The target was a peptidoglycan-N-acetylglucosamine deacetylase from Clostridiaceae.

Target sequence: MIRYIIQSTDTMNSIAKRFGVPLKSVLLANPYLNPLYVRPGIMIFIPLPSYRFVTYDILGSANKISKTQMNMLTAWRKYIVQLARNHLNEMYINGSPIENNVSLTFDDGPDSSVTPRVLDILKSNDIKANFFFVGTQINYFPNIVKRAYDEGHLILNHSWNHPYFTKINIKIIREEIILTENRIKDIIGKRPALVRPPYGATDEKVLTAINGTNNKIVIWSIDSMDWVQNVDKQTIIKNILNNVRPGDIILMHSSMGHKIDVEVLPEIINGLRRKNYGIVDLSVLLKINPYK

Starting minibinder sequence: GMTKKERVKRLRDFIELFDSYIEDLEDYLKGGNFIKEGGIRYYYDNLDPARLRINLKYTKEFRAEAERLLKEVLKEPDD

All structures and binding effects were predicted by evaluating model-generated interfaces, and none was measured.

Substituting binder Asp45 to Gln and Glu65 to Tyr gave a loss in predicted affinity against the starting design, which remained the reference. Asp45 had anchored a loop through a hydrogen bond to target Ser50 and a salt bridge to target Arg52, and neutral glutamine kept neither. Tyr65, in helix 2, still hydrogen-bonded to target Tyr37 and also packed against it. The lost loop contacts were a plausible, though not isolated, cause.

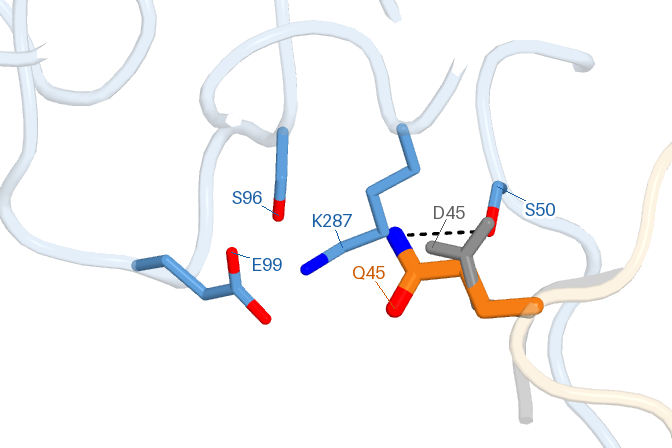
Asp45 to Gln near target Ser50, Ser96, Glu99 and Lys287, with the old side chain gray, the new one orange and target residues blue. These views use one predicted model apiece and draw its polar contacts as dashes; the text follows the consensus of the predictions, so the two can differ.

The variant combining Tyr21 to Trp, Tyr43 to Trp and Ala66 to Trp was a far weaker predicted binder than the reference. Tyr21 in helix 1 had rested on target Lys24 and Leu27, Tyr43 had paired its backbone with target Ser50, and Ala66 had touched target Leu36. No reliable complex emerged, perhaps because the bulky indoles crowded these sites.

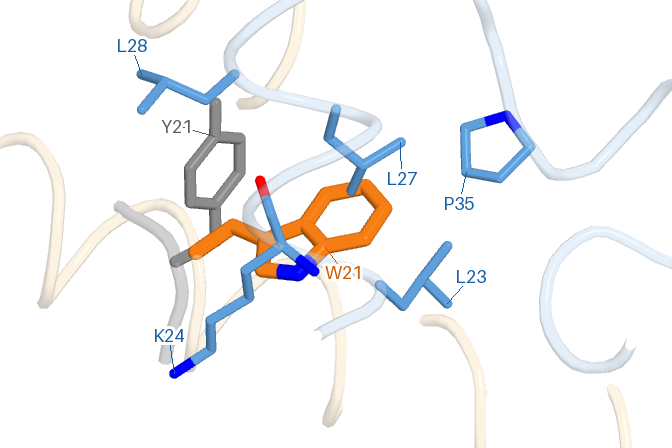
Tyr21 to Trp, overlaid on the earlier pose, beside target Lys24, Leu27 and Leu28.

The Leu47 to Asn variant probably bound about as strongly as the reference and was not adopted. The polar loop residue only grazed target Leu28, which the leucine had packed against. Binder Ile35 moved against Leu28, possibly compensating.

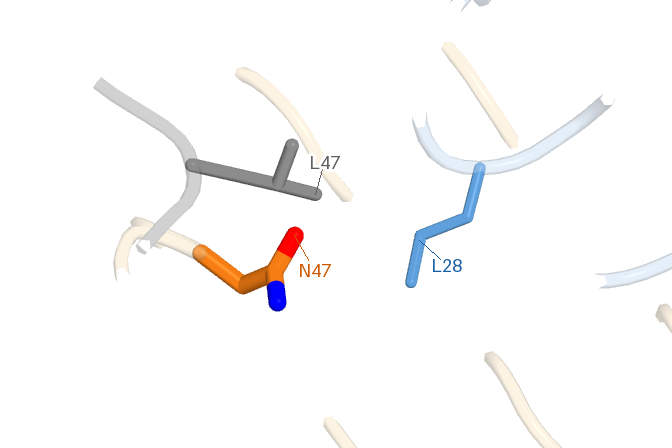
Leu47 to Asn beside target Leu28.

Changing Tyr42 to Glu in strand 2 brought a gain in predicted affinity, and this variant became the reference. The tyrosine had lain on target Pro22, whereas glutamate found no lasting partner. The binder shifted, bringing its Leu17 onto target Leu27 and its Tyr43 onto target Pro49, while giving up backbone hydrogen bonds to target Lys24 and Ser50. Any benefit seemed to come from this repositioning.

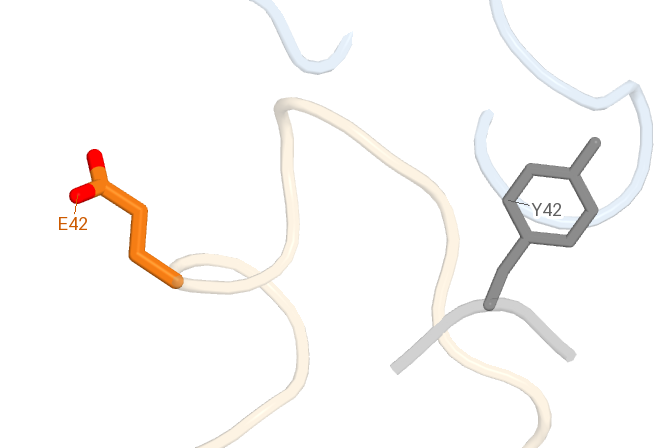
Tyr42 to Glu, with no target residue close enough to be drawn.

With Arg51 to Met, Asn55 to Val and Phe62 to Met, the design was predicted to be a much weaker binder. On helix 2, Arg51 had only brushed the target, but Asn55 had met target Leu28 and Pro31, and Phe62 had covered target Tyr32, Leu33 and Asn34. The variant had no dependable pose, so the loss could not be traced to one position.

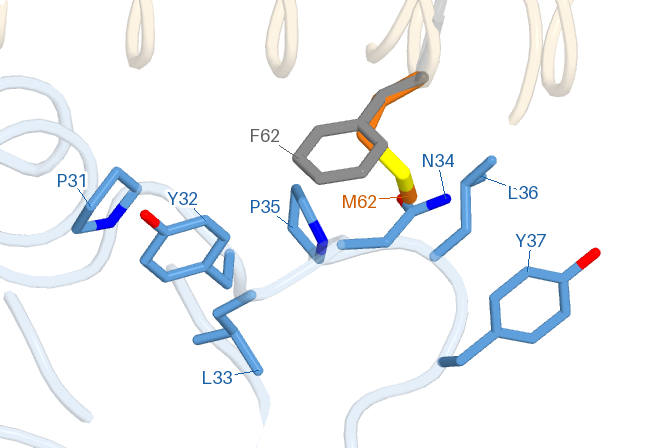
Phe62 to Met, overlaid on the earlier pose, beside target residues Pro31 to Tyr37.

The Phe18 to Arg variant probably bound far less strongly. The helix 1 phenylalanine had packed on target Pro35, and with arginine no convincing complex formed. Aromatic rings pair well with proline, and a charged side chain presumably suited that nonpolar surface poorly.

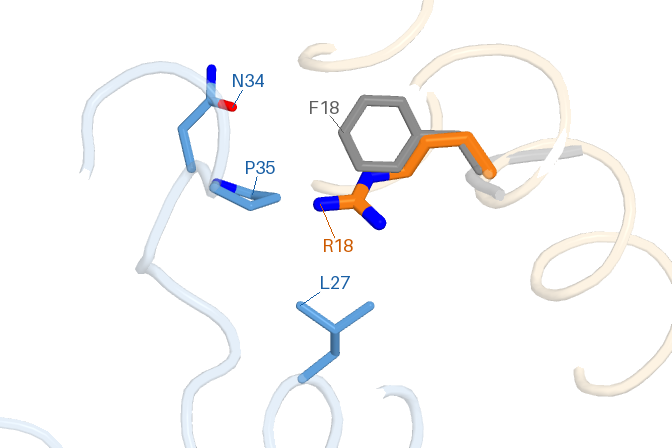
Phe18 to Arg, overlaid on the earlier pose, near target Leu27, Asn34 and Pro35.

Substituting Asp27 to Asn left predicted affinity about level, and the reference stood. Neither side chain at this helix 1 position engaged the target persistently, consistent with its charge mattering little.

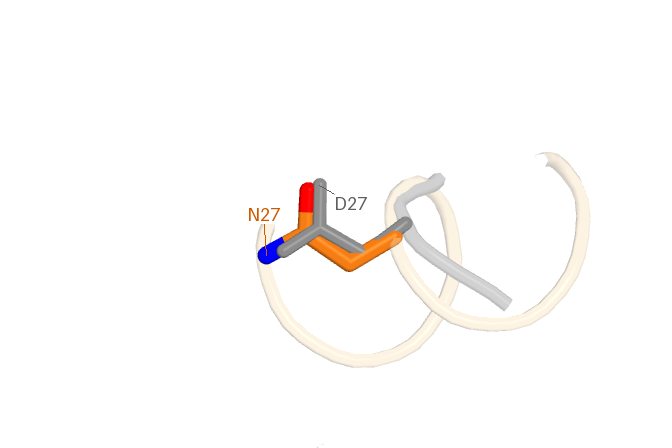
Asp27 to Asn, with no target residue close enough to be drawn.

The Tyr21 to Gln variant was a far weaker binder in the predictions. Tyrosine had packed on target Lys24 and Leu27 and hydrogen-bonded to the backbone of target Leu28. Glutamine can also donate hydrogen bonds, yet it yielded no reliable pose, suggesting that the ring was the important feature.

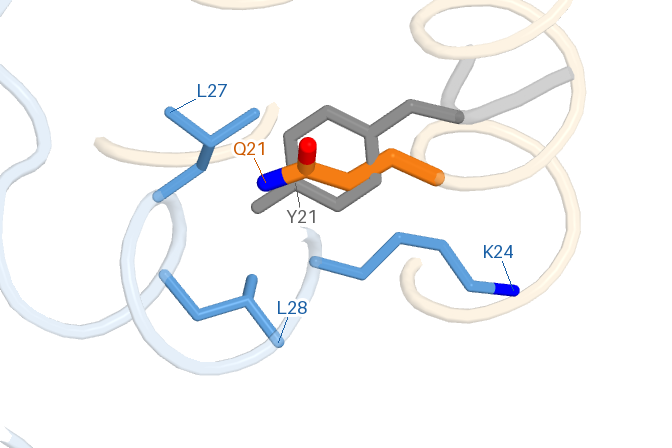
Tyr21 to Gln beside target Lys24, Leu27 and Leu28.

A variant carrying Leu17 to Gln and Ile40 to Tyr probably bound much less strongly. Leu17 had sat against target Leu23, Lys24 and Leu27, and Ile40, in strand 2, against target Pro47. The complex could no longer be placed with confidence. Either polarity on a hydrophobic patch or added bulk in the strand could have been responsible.

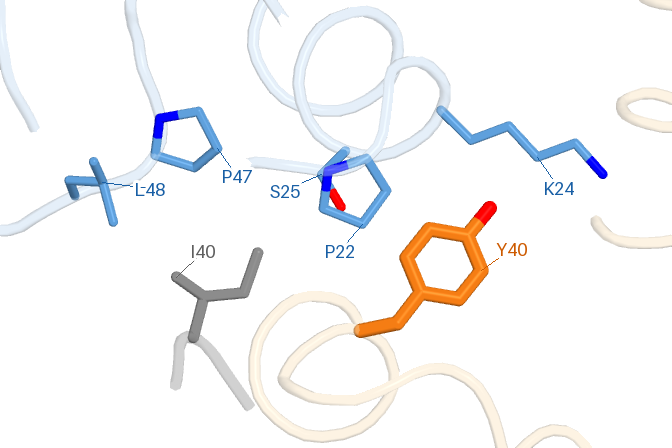
Ile40 to Tyr, overlaid on the earlier pose, near target Pro22, Ser25 and Pro47.

Pairing Leu17 to Val with Asn55 to Gln caused a large loss in predicted affinity. Again no trustworthy pose was found. Valine may have been too short to reach the target's Leu23 and Leu27 patch, or glutamine too long for the space beside target Leu28 and Pro31.

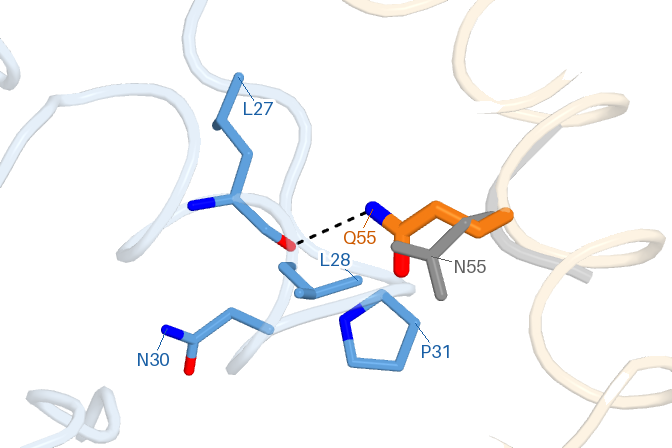
Asn55 to Gln near target Leu27, Leu28, Asn30 and Pro31.

The Tyr44 to Arg variant was predicted to be a roughly equivalent binder and was not kept. The strand 2 tyrosine had packed on target Leu28 and hydrogen-bonded to the backbone of target Ser25, while arginine held no stable contact. Its neighbours may have compensated, as binder Tyr43 bonded to the backbone of target Leu48 and binder Asn46 met target Leu28.

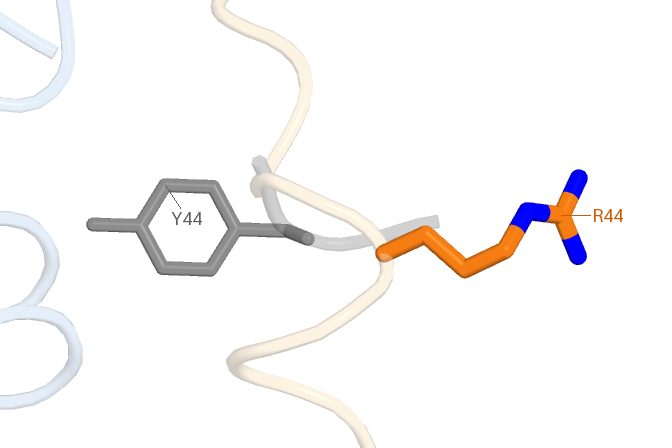
Tyr44 to Arg, with no target residue close enough to be drawn.

The variant with Asn55 to Trp and Tyr58 to Phe probably bound far less strongly. Asn55 had lain against target Leu28 and Pro31, and Tyr58 against target Tyr32, but the variant had no well-defined pose. Tryptophan was the more drastic change and the likelier cause, although the two were not separated.

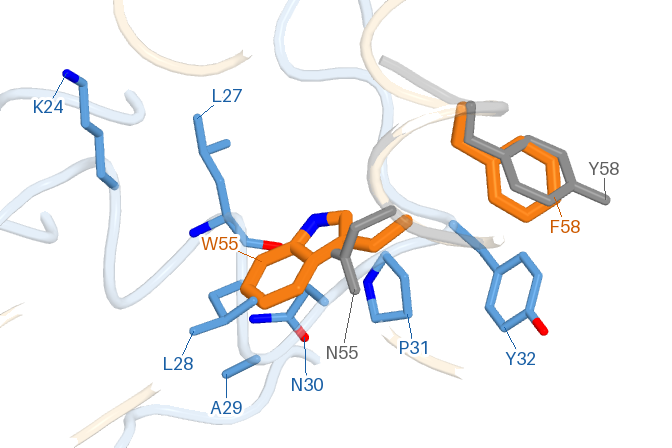
Asn55 to Trp and Tyr58 to Phe, overlaid on the earlier pose, near target Leu28, Pro31 and Tyr32.

Substituting Tyr21 to Phe and Glu42 to Tyr raised predicted affinity, making this variant the reference. Phe21 gave up the hydrogen bond to target Leu28 but packed on it, as well as on target Lys24 and Leu27. The restored Tyr42 met target Pro22, Tyr51, Val54 and Pro97, and the binder shifted, recovering the backbone bond from its Lys36 to target Lys24. Only Phe21 now distinguished the design from the start, which suggested that a plain ring suited this hydrophobic site better than a phenol.

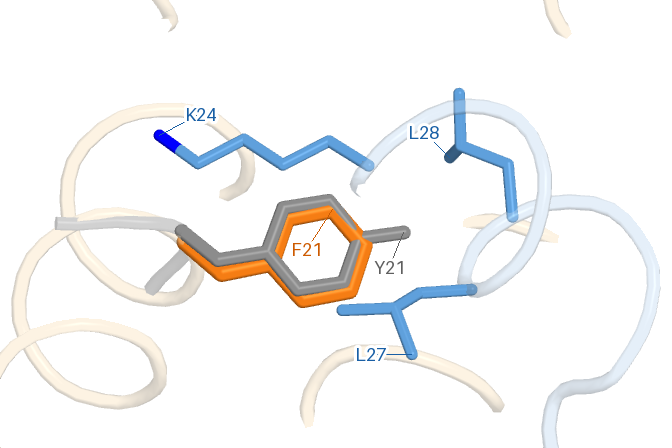
Tyr21 to Phe beside target Lys24, Leu27 and Leu28.

The variant combining Arg10 to Trp, Tyr28 to Met and Arg51 to Gln was a stronger predicted binder and became the reference. In helix 1, Trp10 packed on target Leu36, replacing a hydrogen bond to its backbone, and Met28 reached target Leu28, where tyrosine had made no consistent contact. Gln51 settled on target Pro31, which arginine had only skimmed. Better coverage of nonpolar surface was a likely explanation, though no substitution could be credited alone.

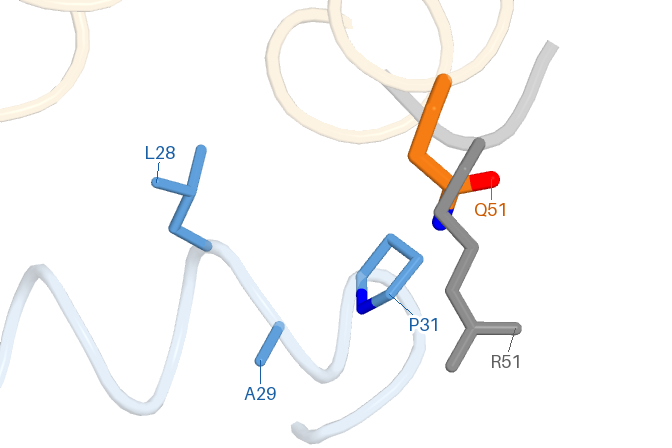
Arg51 to Gln near target Leu28, Ala29 and Pro31.

With Ser20 to Pro and Gly39 to Phe, the design probably bound much less strongly. Pro20 lost serine's hydrogen bond to target Lys24. Phe39, in a loop previously clear of the target, packed on target Lys24 and Leu28, but the pose moved and binder Met28 and Ile35 lost contacts. Proline may have distorted helix 1, or phenylalanine may have displaced its neighbours.

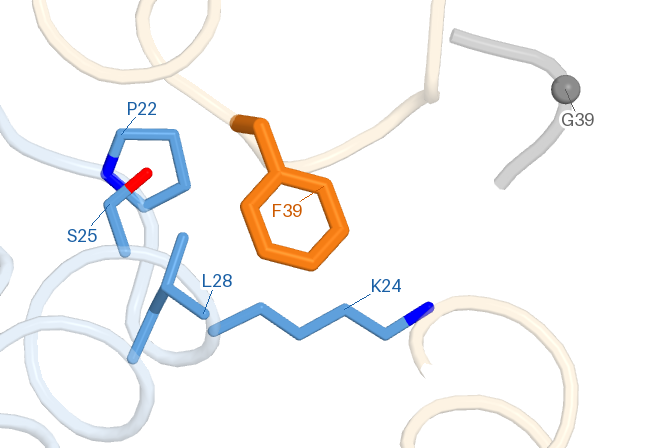
Gly39 to Phe near target Pro22, Lys24, Ser25 and Leu28.

Changing Phe14 to Val and Asn33 to Lys lowered predicted affinity, leaving the reference in place. Phe14, in helix 1, had spanned target Pro35 and Leu36, whereas valine reached only Leu36. Binder loop position 33 had no regular contact with either side chain, so the missing ring was the more plausible cause.

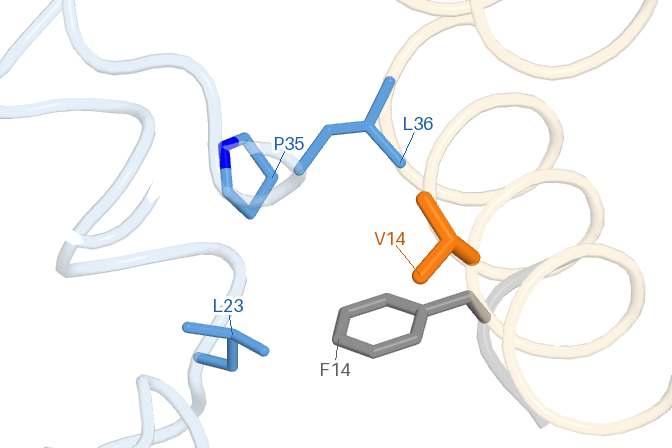
Phe14 to Val near target Leu23, Pro35 and Leu36.

The best design overall carried Arg10 to Trp, Tyr21 to Phe, Tyr28 to Met and Arg51 to Gln. It had a confidently modelled interface and was predicted to bind far more strongly than the starting design.

Final sequence: GMTKKERVKWLRDFIELFDSFIEDLEDMLKGGNFIKEGGIRYYYDNLDPAQLRINLKYTKEFRAEAERLLKEVLKEPDD

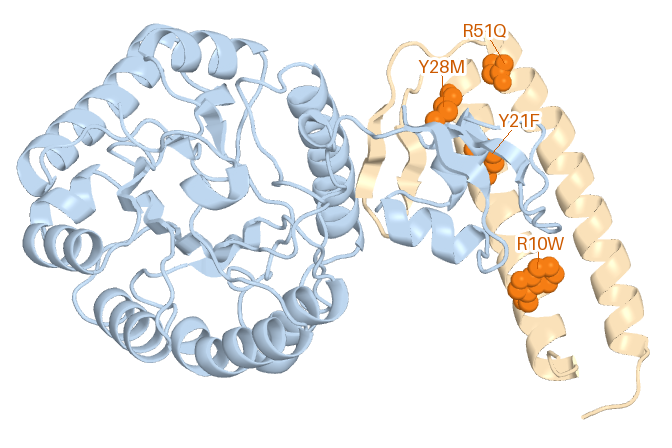
The final complex, with the target pale blue, the binder pale orange and side chains differing from the start as orange spheres.

The predictions favored a largely hydrophobic helix 1 face, with Phe21 and Leu17 against the target's Leu23 to Leu28 stretch and aromatic rings at binder positions 14 and 18 against target Pro35. Single substitutions supported positions 18 and 21 most directly. Trp10 on target Leu36, Met28 on target Leu28 and Gln51 on target Pro31 were favored as a group.

The best design also kept binder Ser20 and Asp24 as polar partners for target Lys24, and Tyr58 and Phe62 along the target loop from Tyr32 to Pro35. The compact Asn55 appeared worth retaining, since every variant that changed it fared far worse, although always alongside other substitutions. Binder positions 27, 44 and 47 tolerated the replacements tried. The predictions argued against charged or polar side chains in place of the rings at 18 and 21 and, less directly, against shortening the hydrophobic residues at 14 and 17, placing proline in helix 1 or adding bulk at already packed sites.